The target is the glutathione-dependent formaldehyde-activating protein (GFA) from Alphaproteobacteria.

Target sequence: MKSPMTGGCLCGAVRYEASGQPAMQGVCHCRNCQKQAGTAFSMIVGVPEAAVTVSGTPATYIDHGESGNEVRREFCATCGSPLFSKVAAMPGMVFIKAGTLDDTSGFAPAFQVWAKSRQDWIDLGAVPAFDTNPG

Starting nanobody, numbered sequentially rather than by an antibody scheme: EVQLLESGGGEVQPGGSLRLSCAASGFTIGIAIMSWYRQAPGKQREWVSVIWLNDVTGYAESVKGRFTISRDNAKNTLYLQMSSLRAEDTAVYYCAKILLKLNLHFDFYWGQGTLVTVKP

Co-folded model of the target and the binder:
């Protein structure tokens, strides 16, 4: 990935810059990801929260999980672009929707999770796939 | 049952080095997403490092170039090699196994923590 990573929403009201290299790059096929992203799967880049600078003010949907740990899902209130997820149980990271990067050519997912929900027409080749989660 | 036991903490002078270990049982560390977190007194627990599948690693900017995460699959043990330590690295360090729930509803199995004190 090029550093700094820059990106933003469709309309430009929310922009971000992330320094350093991503801590993770992954794909999730779960149905919640499909709905939240509005795509066949979600592409995620995880970075330290301290490495991210944001201009503009995203709106927030607070997503309560079964474990009681909430995820703050941030999106542009003007154009709807989903941008960030912030996990209460992992407060040192932010997860960026990789489709919002200005330069997407460096996205290289190391794994795909929830592959049991993968749409049949999708083939991500040699990317290691897990039916639910690794481990 | 998942168990994580950290060791290797202690007192060290600035510029010094320590190696933390995290012995894992109840699962195979080599196919898990493993991480180190730390918590300084009065502060929130913060991410330090992660080792993803295929041994892809990531580091918080504050420790990059100074800390190295690794694992020994034969011993089922995670490591954090810490060098060039600074006073701001003083914290309780926690080993964690990450569970990827639906759409980033992460869960964690936490170790008990090991204290690292870098003298001012």
């Amino acid at each position: 990935m090029k550093s700094p990573m820059t990106g933003g929403c469709l309309c430009g009201a929310v922009r971000y810059e992330a320094s350093g290299q991503p801590a993770m790059q992954g794909v999730c096929h779960c149905r919640n990801c499909q709905k939240q992203a509005g795509t066949a799967f979600s592409m995620i880049v995880g970075v330290p929260e301290a490495a991210v600078t944001v201009s503009g003010t995203p709106a927030t949907y607070i997503d309560h999980g079964e474990s009681g740990n909430e995820v703050r899902r941030e999106f542009c209130a003007t154009c709807g672009s989903p941008l960030f997820s912030k996990v209460a149980a992992m407060p040192g990271m932010v997860f960026i929707k990789a489709g919002t990067l200005d330069d997407t050519s460096g996205f290289a997912p190391a794994f795909q999770v929830w592959a049991k929900s993968r749409q049949d027409w999708i083939d991500l080749g040699a990317v290691p796939a897990f039916d639910t989660n690794p481990g | 049952e998942v168990q994580l036991l950290e060791s290797g903490g202690g007192e060290v002078q600035p510029g010094g080095s320590l190696r933390l270990s995290c012995a894992a049982s109840g699962f195979t560390i080599g196919i898990a997403i493993m991480s180190w977190y730390r918590q300084a007194p009065g502060k929130q627990r913060e991410w330090v490092s992660v080792i993803w599948l295929n041994d892809v690693t990531g580091y918080a900017e504050s420790v990059k170039g100074r800390f190295t995460i690794s694992r020994d699959n034969a011993k089922n043990t995670l490591y954090l090699q810490m060098s060039s330590l600074r006073a701001e690295d003083t914290a309780v360090y926690y080993c964690a196994k990450i569970l990827l729930k639906l759409n980033l509803h992460f869960d964690f199995y936490w170790g008990q923590g090991t204290l690292v004190t870098v003298k001012p």

Every structure and outcome here is predicted, and none comes from a measurement.

Is predicted binding better after H105->N and F106->K in the binder's CDR3? No, it is far worse. In the starting design, H105 hydrogen-bonds to the target's D63, R73 and N69 backbone, while F106 rests against target V87, M90 and F95. The candidate has no reliable pose. A charge on that nonpolar patch could be costly, as could disturbed hydrogen bonds, but the two effects cannot be separated.

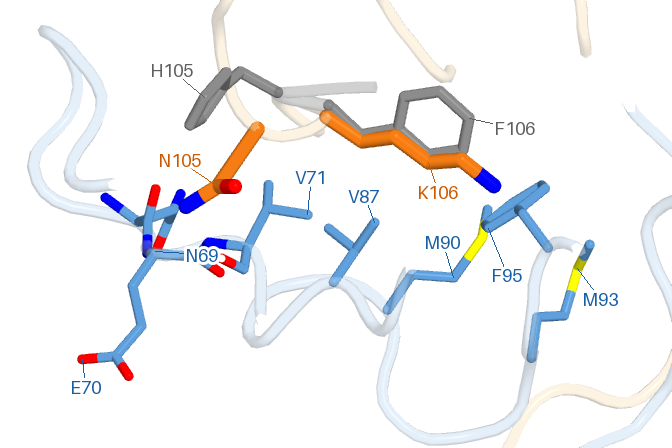
H105->N and F106->K laid onto the earlier pose, with old side chains gray, new ones orange, and target residues including N69, V87 and F95 blue. Dashes in these pictures mark polar contacts in a single prediction; a bond that most other predictions lack is treated as absent in the text.

Does W52->F in CDR2 make the nanobody a less effective binder in the prediction? Yes, less effective. The tryptophan lies against the target's M24 and F111. Phenylalanine keeps an aromatic ring but may cover too little of this surface, although its placement is uncertain.

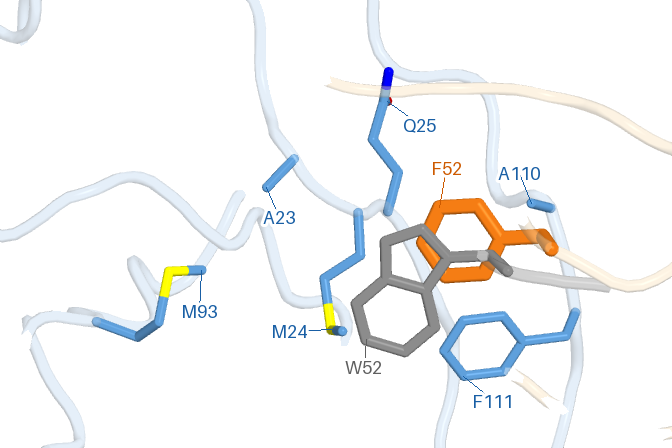
W52->F beside target A23, M24 and F111.

Are F106->Y and F108->L in CDR3 expected to enhance or reduce affinity? They are expected to reduce it. The first adds a hydroxyl beside the target's nonpolar V87, M90 and F95, and the second removes the ring resting on target A89. Either could spoil the fit, and there is no dependable structure to decide between them.

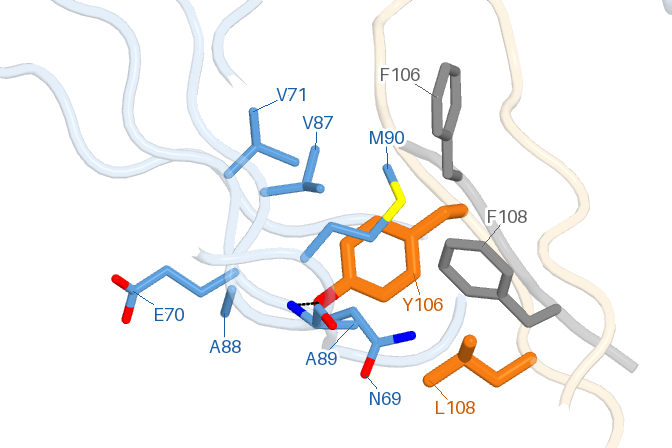
F106->Y and F108->L with target V87, A89 and M90.

Does L53->W in CDR2 leave predicted binding unchanged? No, it goes down. The leucine sits among the target's F111, F130 and P134. Tryptophan is also hydrophobic, so its bulk is a plausible problem, though the new contacts cannot be established.

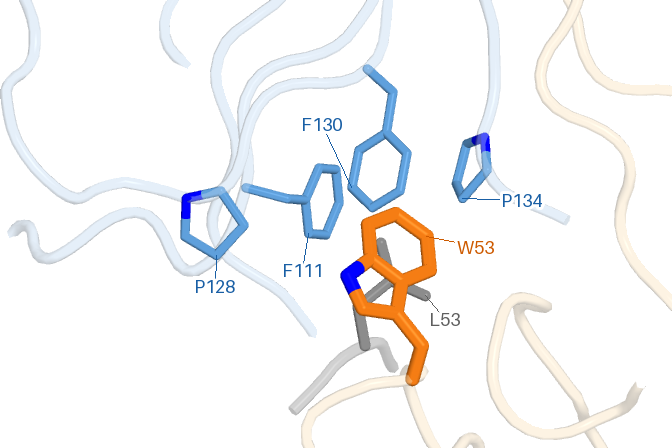
L53->W laid onto the earlier pose, near target F111, F130 and P134.

Is modelled binding better after L104->V in CDR3? No, it is worse, so the starting design remains the current lead. L104 meets the target's I44 and F95. The candidate's pose is uncertain, but valine is shorter and may fail to reach them.

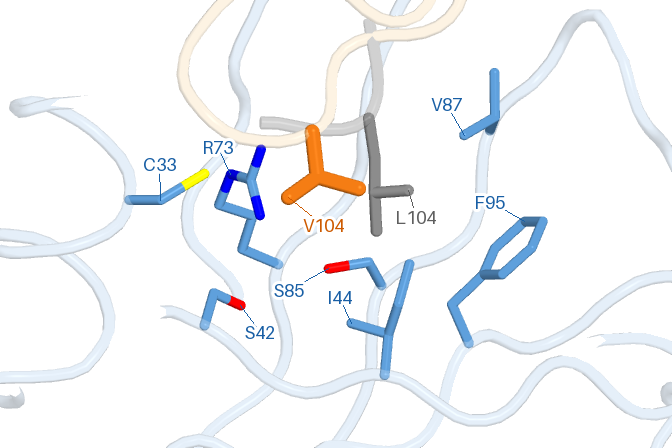
L104->V with target I44, V87 and F95.

Does L102->G in CDR3 make the binder less effective? No, it is predicted to bind more effectively, and this candidate becomes the current lead. The leucine lies against target C30, N32 and W114, whereas glycine only grazes C30 and W114. Elsewhere, binder V50 gains contact with target M90, while binder H105 and F106 lose their packing against target G65 and F95, respectively. These contacts do not explain the gain, though glycine may let the loop settle more comfortably.

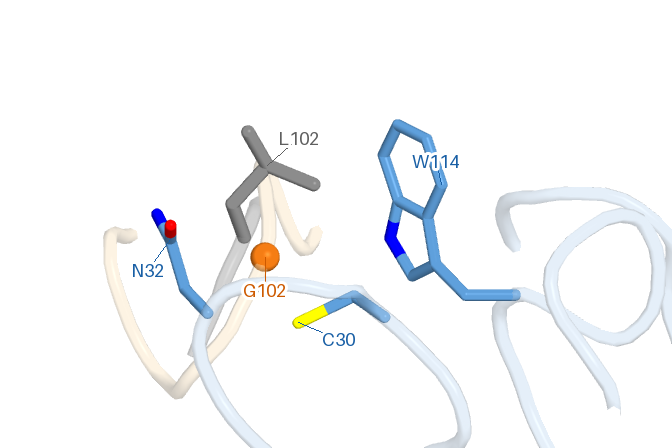
L102->G beside target C30, N32 and W114.

Should we expect I98->V with F108->H, both in CDR3, to raise or lower affinity? The expectation is lower affinity. Binder position 98 only brushes target M90 with either side chain, while histidine at 108 keeps little of phenylalanine's contact with target A89. That loss is a plausible cause, but neither change is tested alone.

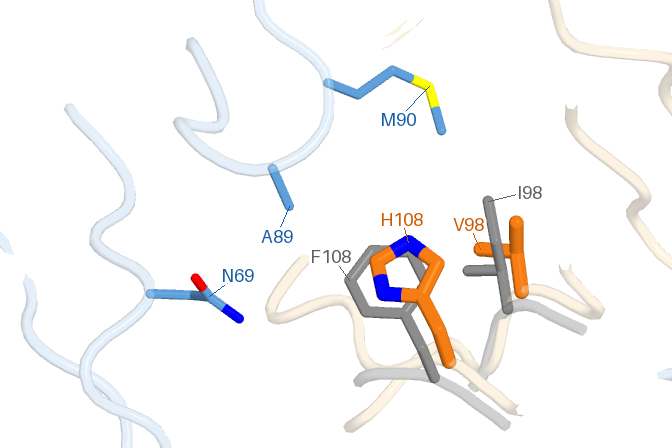
I98->V and F108->H with target N69, A89 and M90.

Does K97->T, at the base of CDR3, leave computed binding as it is? No, it falls sharply. The lysine makes only glancing contact with target P134 and G135, which cannot account for so large a loss, and the candidate cannot be placed reliably. K97 may instead support the shape of the binding loop.

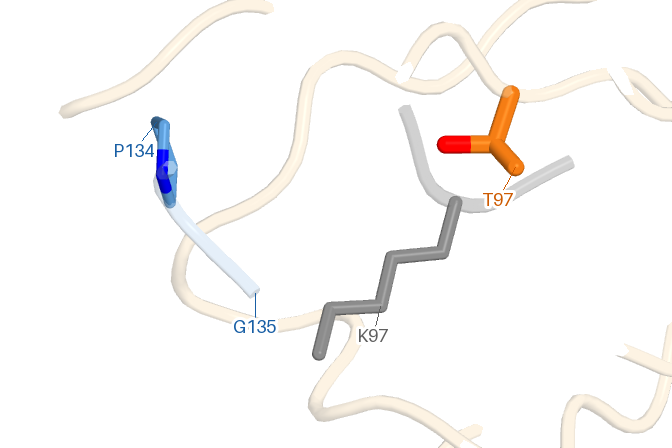
K97->T near target P134 and G135.

Is predicted binding better after W52->F, now that the binder carries G102? No, it is again worse. In the current lead, W52 touches target A23, M24 and F95, whereas phenylalanine touches M24 and F111. The smaller ring still finds partners, but apparently fills this site less well.

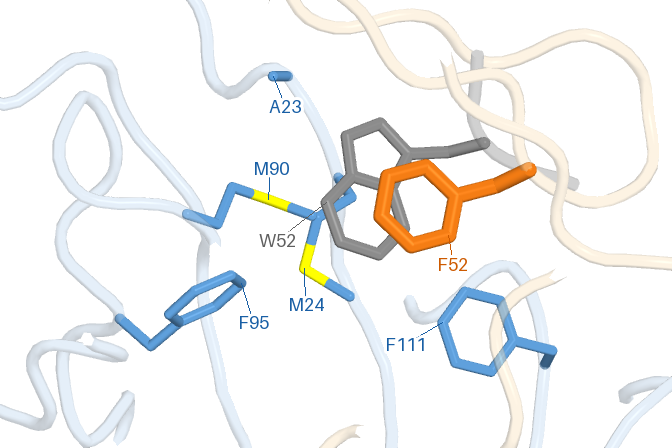
W52->F among target A23, M24, F95 and F111.

Does L99->N in CDR3 make the binder less effective? Yes, it is predicted to bind less well. Both side chains rest against target N133, so the contacts offer no clear explanation. The more polar asparagine may be less able to stabilize the loop.

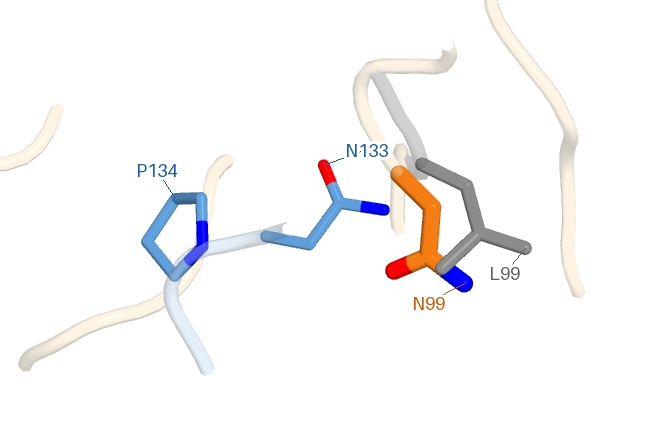
L99->N beside target N133 and P134.

Is L53->V expected to strengthen or weaken binding? Neither: the prediction is about the same, and the current lead keeps its leucine. Valine retains target F111 and P134 but loses F130, while binder K97 gains contact with target G135. A somewhat smaller aliphatic side chain seems sufficient here.

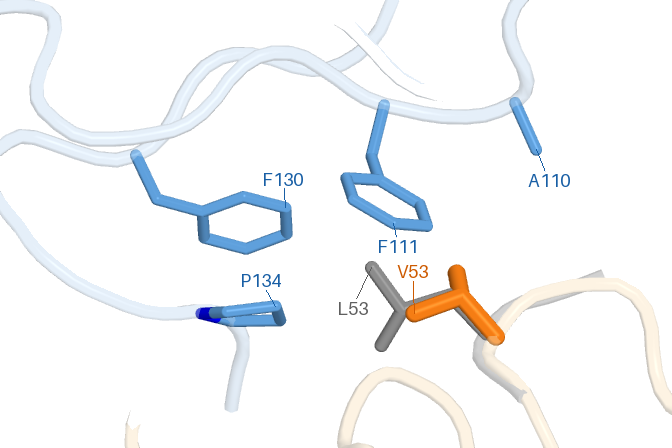
L53->V with target F111, F130 and P134.

Do A32->V in CDR1 and W52->L in CDR2 leave modelled binding unchanged? No, it drops a long way. A32 scarcely reaches target P134 and G135, while W52 covers target A23, M24 and F95. No trustworthy pose emerges for the candidate. Losing the broad ring would fit the phenylalanine results, but crowding by valine at 32 could also contribute.

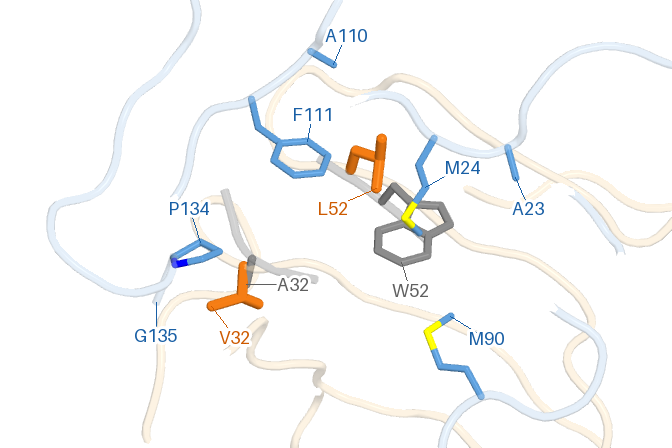
A32->V and W52->L with target A23, M24, P134 and G135.

Is binding predicted to improve after L53->R? No, it comes out far worse. A long, charged side chain replaces the leucine among the target's nonpolar F111, F130 and P134. Its position is unresolved, but together with tryptophan and valine, it suggests that this site suits a modest hydrophobic group.

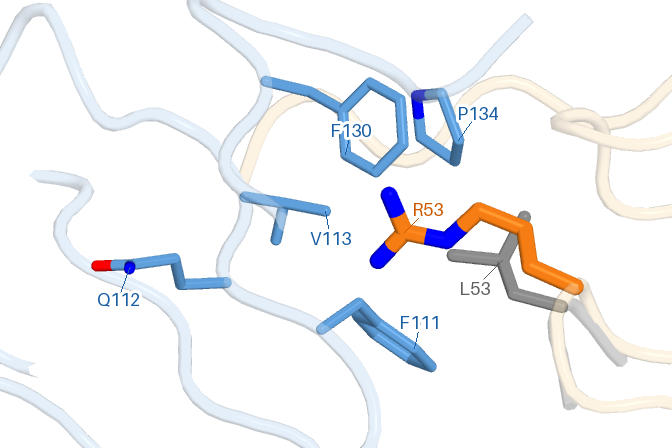
L53->R laid onto the earlier pose, near target F111, F130 and P134.

Do I98->V and L100->W in CDR3 make the binder less effective? No, predicted binding improves, and both join G102 in the current lead. L100 packs against target V113, and its backbone hydrogen-bonds to target W114 and N133. Tryptophan keeps the bond to W114 and spreads across target M24, I44, F111, V113 and N133. Binder position 98 trades a faint contact with target M90 for one with N133, and binder V50 loses its contact with M90. The wider hydrophobic coverage is a likely explanation, though no candidate isolates it.

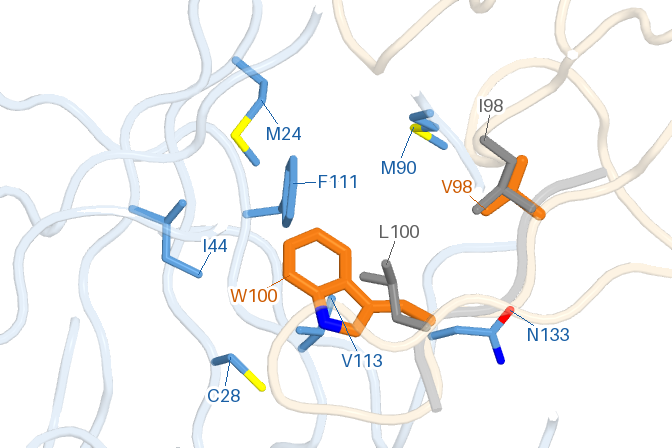
I98->V and L100->W with target M24, I44, M90, F111, V113 and N133.

Is V56->G in CDR2 expected to enhance or reduce affinity? It is expected to enhance it greatly, and it is carried into the current lead. Valine presses against target A23, which glycine hardly touches. Meanwhile, binder W52 gains contact with A23, binder V50 with target M90, and binder W100 with target C28. Removing one side chain may let several others seat more closely.

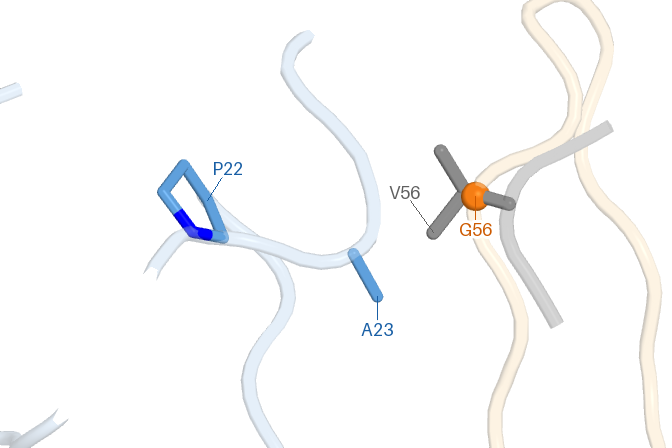
V56->G beside target P22 and A23.

Do W52->Y and W100->I leave predicted binding where it is? No, it goes down steeply. In the current lead, W52 covers target A23, M24, M90 and F95, and W100 spans target M24, C28, I44, F111, V113 and N133. Both replacements are smaller and probably leave hydrophobic surface uncovered. The candidate has no reliable pose, and the loss cannot be assigned to either change alone.

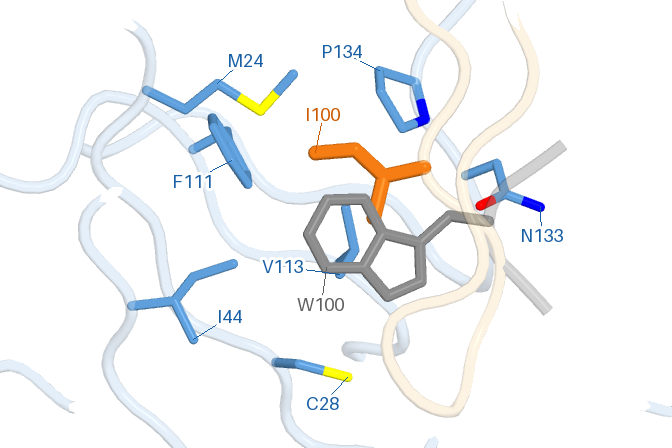
W100->I among target M24, C28, I44, F111 and V113.

Is computed binding better after I31->L in CDR1 and G102->M in CDR3? No, it is about unchanged, and neither change is kept. Leucine at 31 preserves the backbone hydrogen bond to target G135 but loses the packing there. Methionine reaches target C30, N32 and W114, as the original leucine at 102 does. Binder F106 regains target F95, while binder W100 loses target C28 and binder L104 loses target I44. The gains and losses may simply cancel.

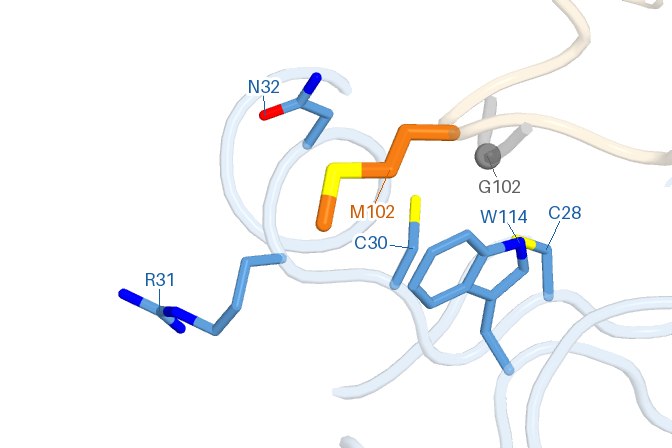
G102->M beside target C30, N32 and W114.

The best design overall carries I98->V, L100->W, L102->G and V56->G. It is predicted to bind far better than the starting nanobody, and its interface is modelled with confidence.

Final sequence: EVQLLESGGGEVQPGGSLRLSCAASGFTIGIAIMSWYRQAPGKQREWVSVIWLNDGTGYAESVKGRFTISRDNAKNTLYLQMSSLRAEDTAVYYCAKVLWKGNLHFDFYWGQGTLVTVKP

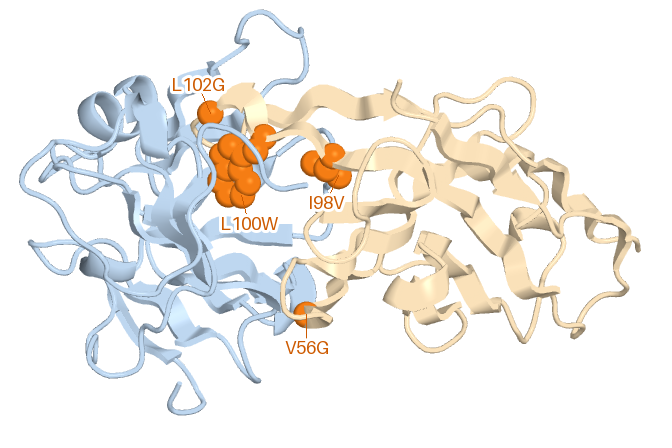
The whole final complex, with the target pale blue, the binder pale orange, and side chains that differ from the start as orange spheres.

Against this target, the predictions favor broad hydrophobic coverage from CDR2 and CDR3. Tryptophans at binder positions 52 and 100 share target M24 and between them reach I44, M90, F95, F111 and V113. Position 53 suits leucine or valine against target F111 and P134, and position 104 favors leucine over valine against target I44 and F95. Binder F106 and F108 cover target V87, A89 and M90, helped by the binder's framework residues Y37 and W47.

The favored design also keeps its polar anchors. Binder N103 and H105 hydrogen-bond to target R73, H105 also bonds to target D63 and N69, and the backbone of binder I31 pairs with that of target G135. Glycine is preferred to valine at binder position 56 and to leucine at 102, although methionine at 102 is tolerated alongside I31->L. Binder K97 and L99 are worth keeping despite their modest contacts.

The predictions argue against a smaller ring at binder position 52, a bulky or positively charged side chain at 53, and a shorter one at 104. They also discourage replacing H105 or making 106 and 108 more polar, though that evidence comes only from paired changes.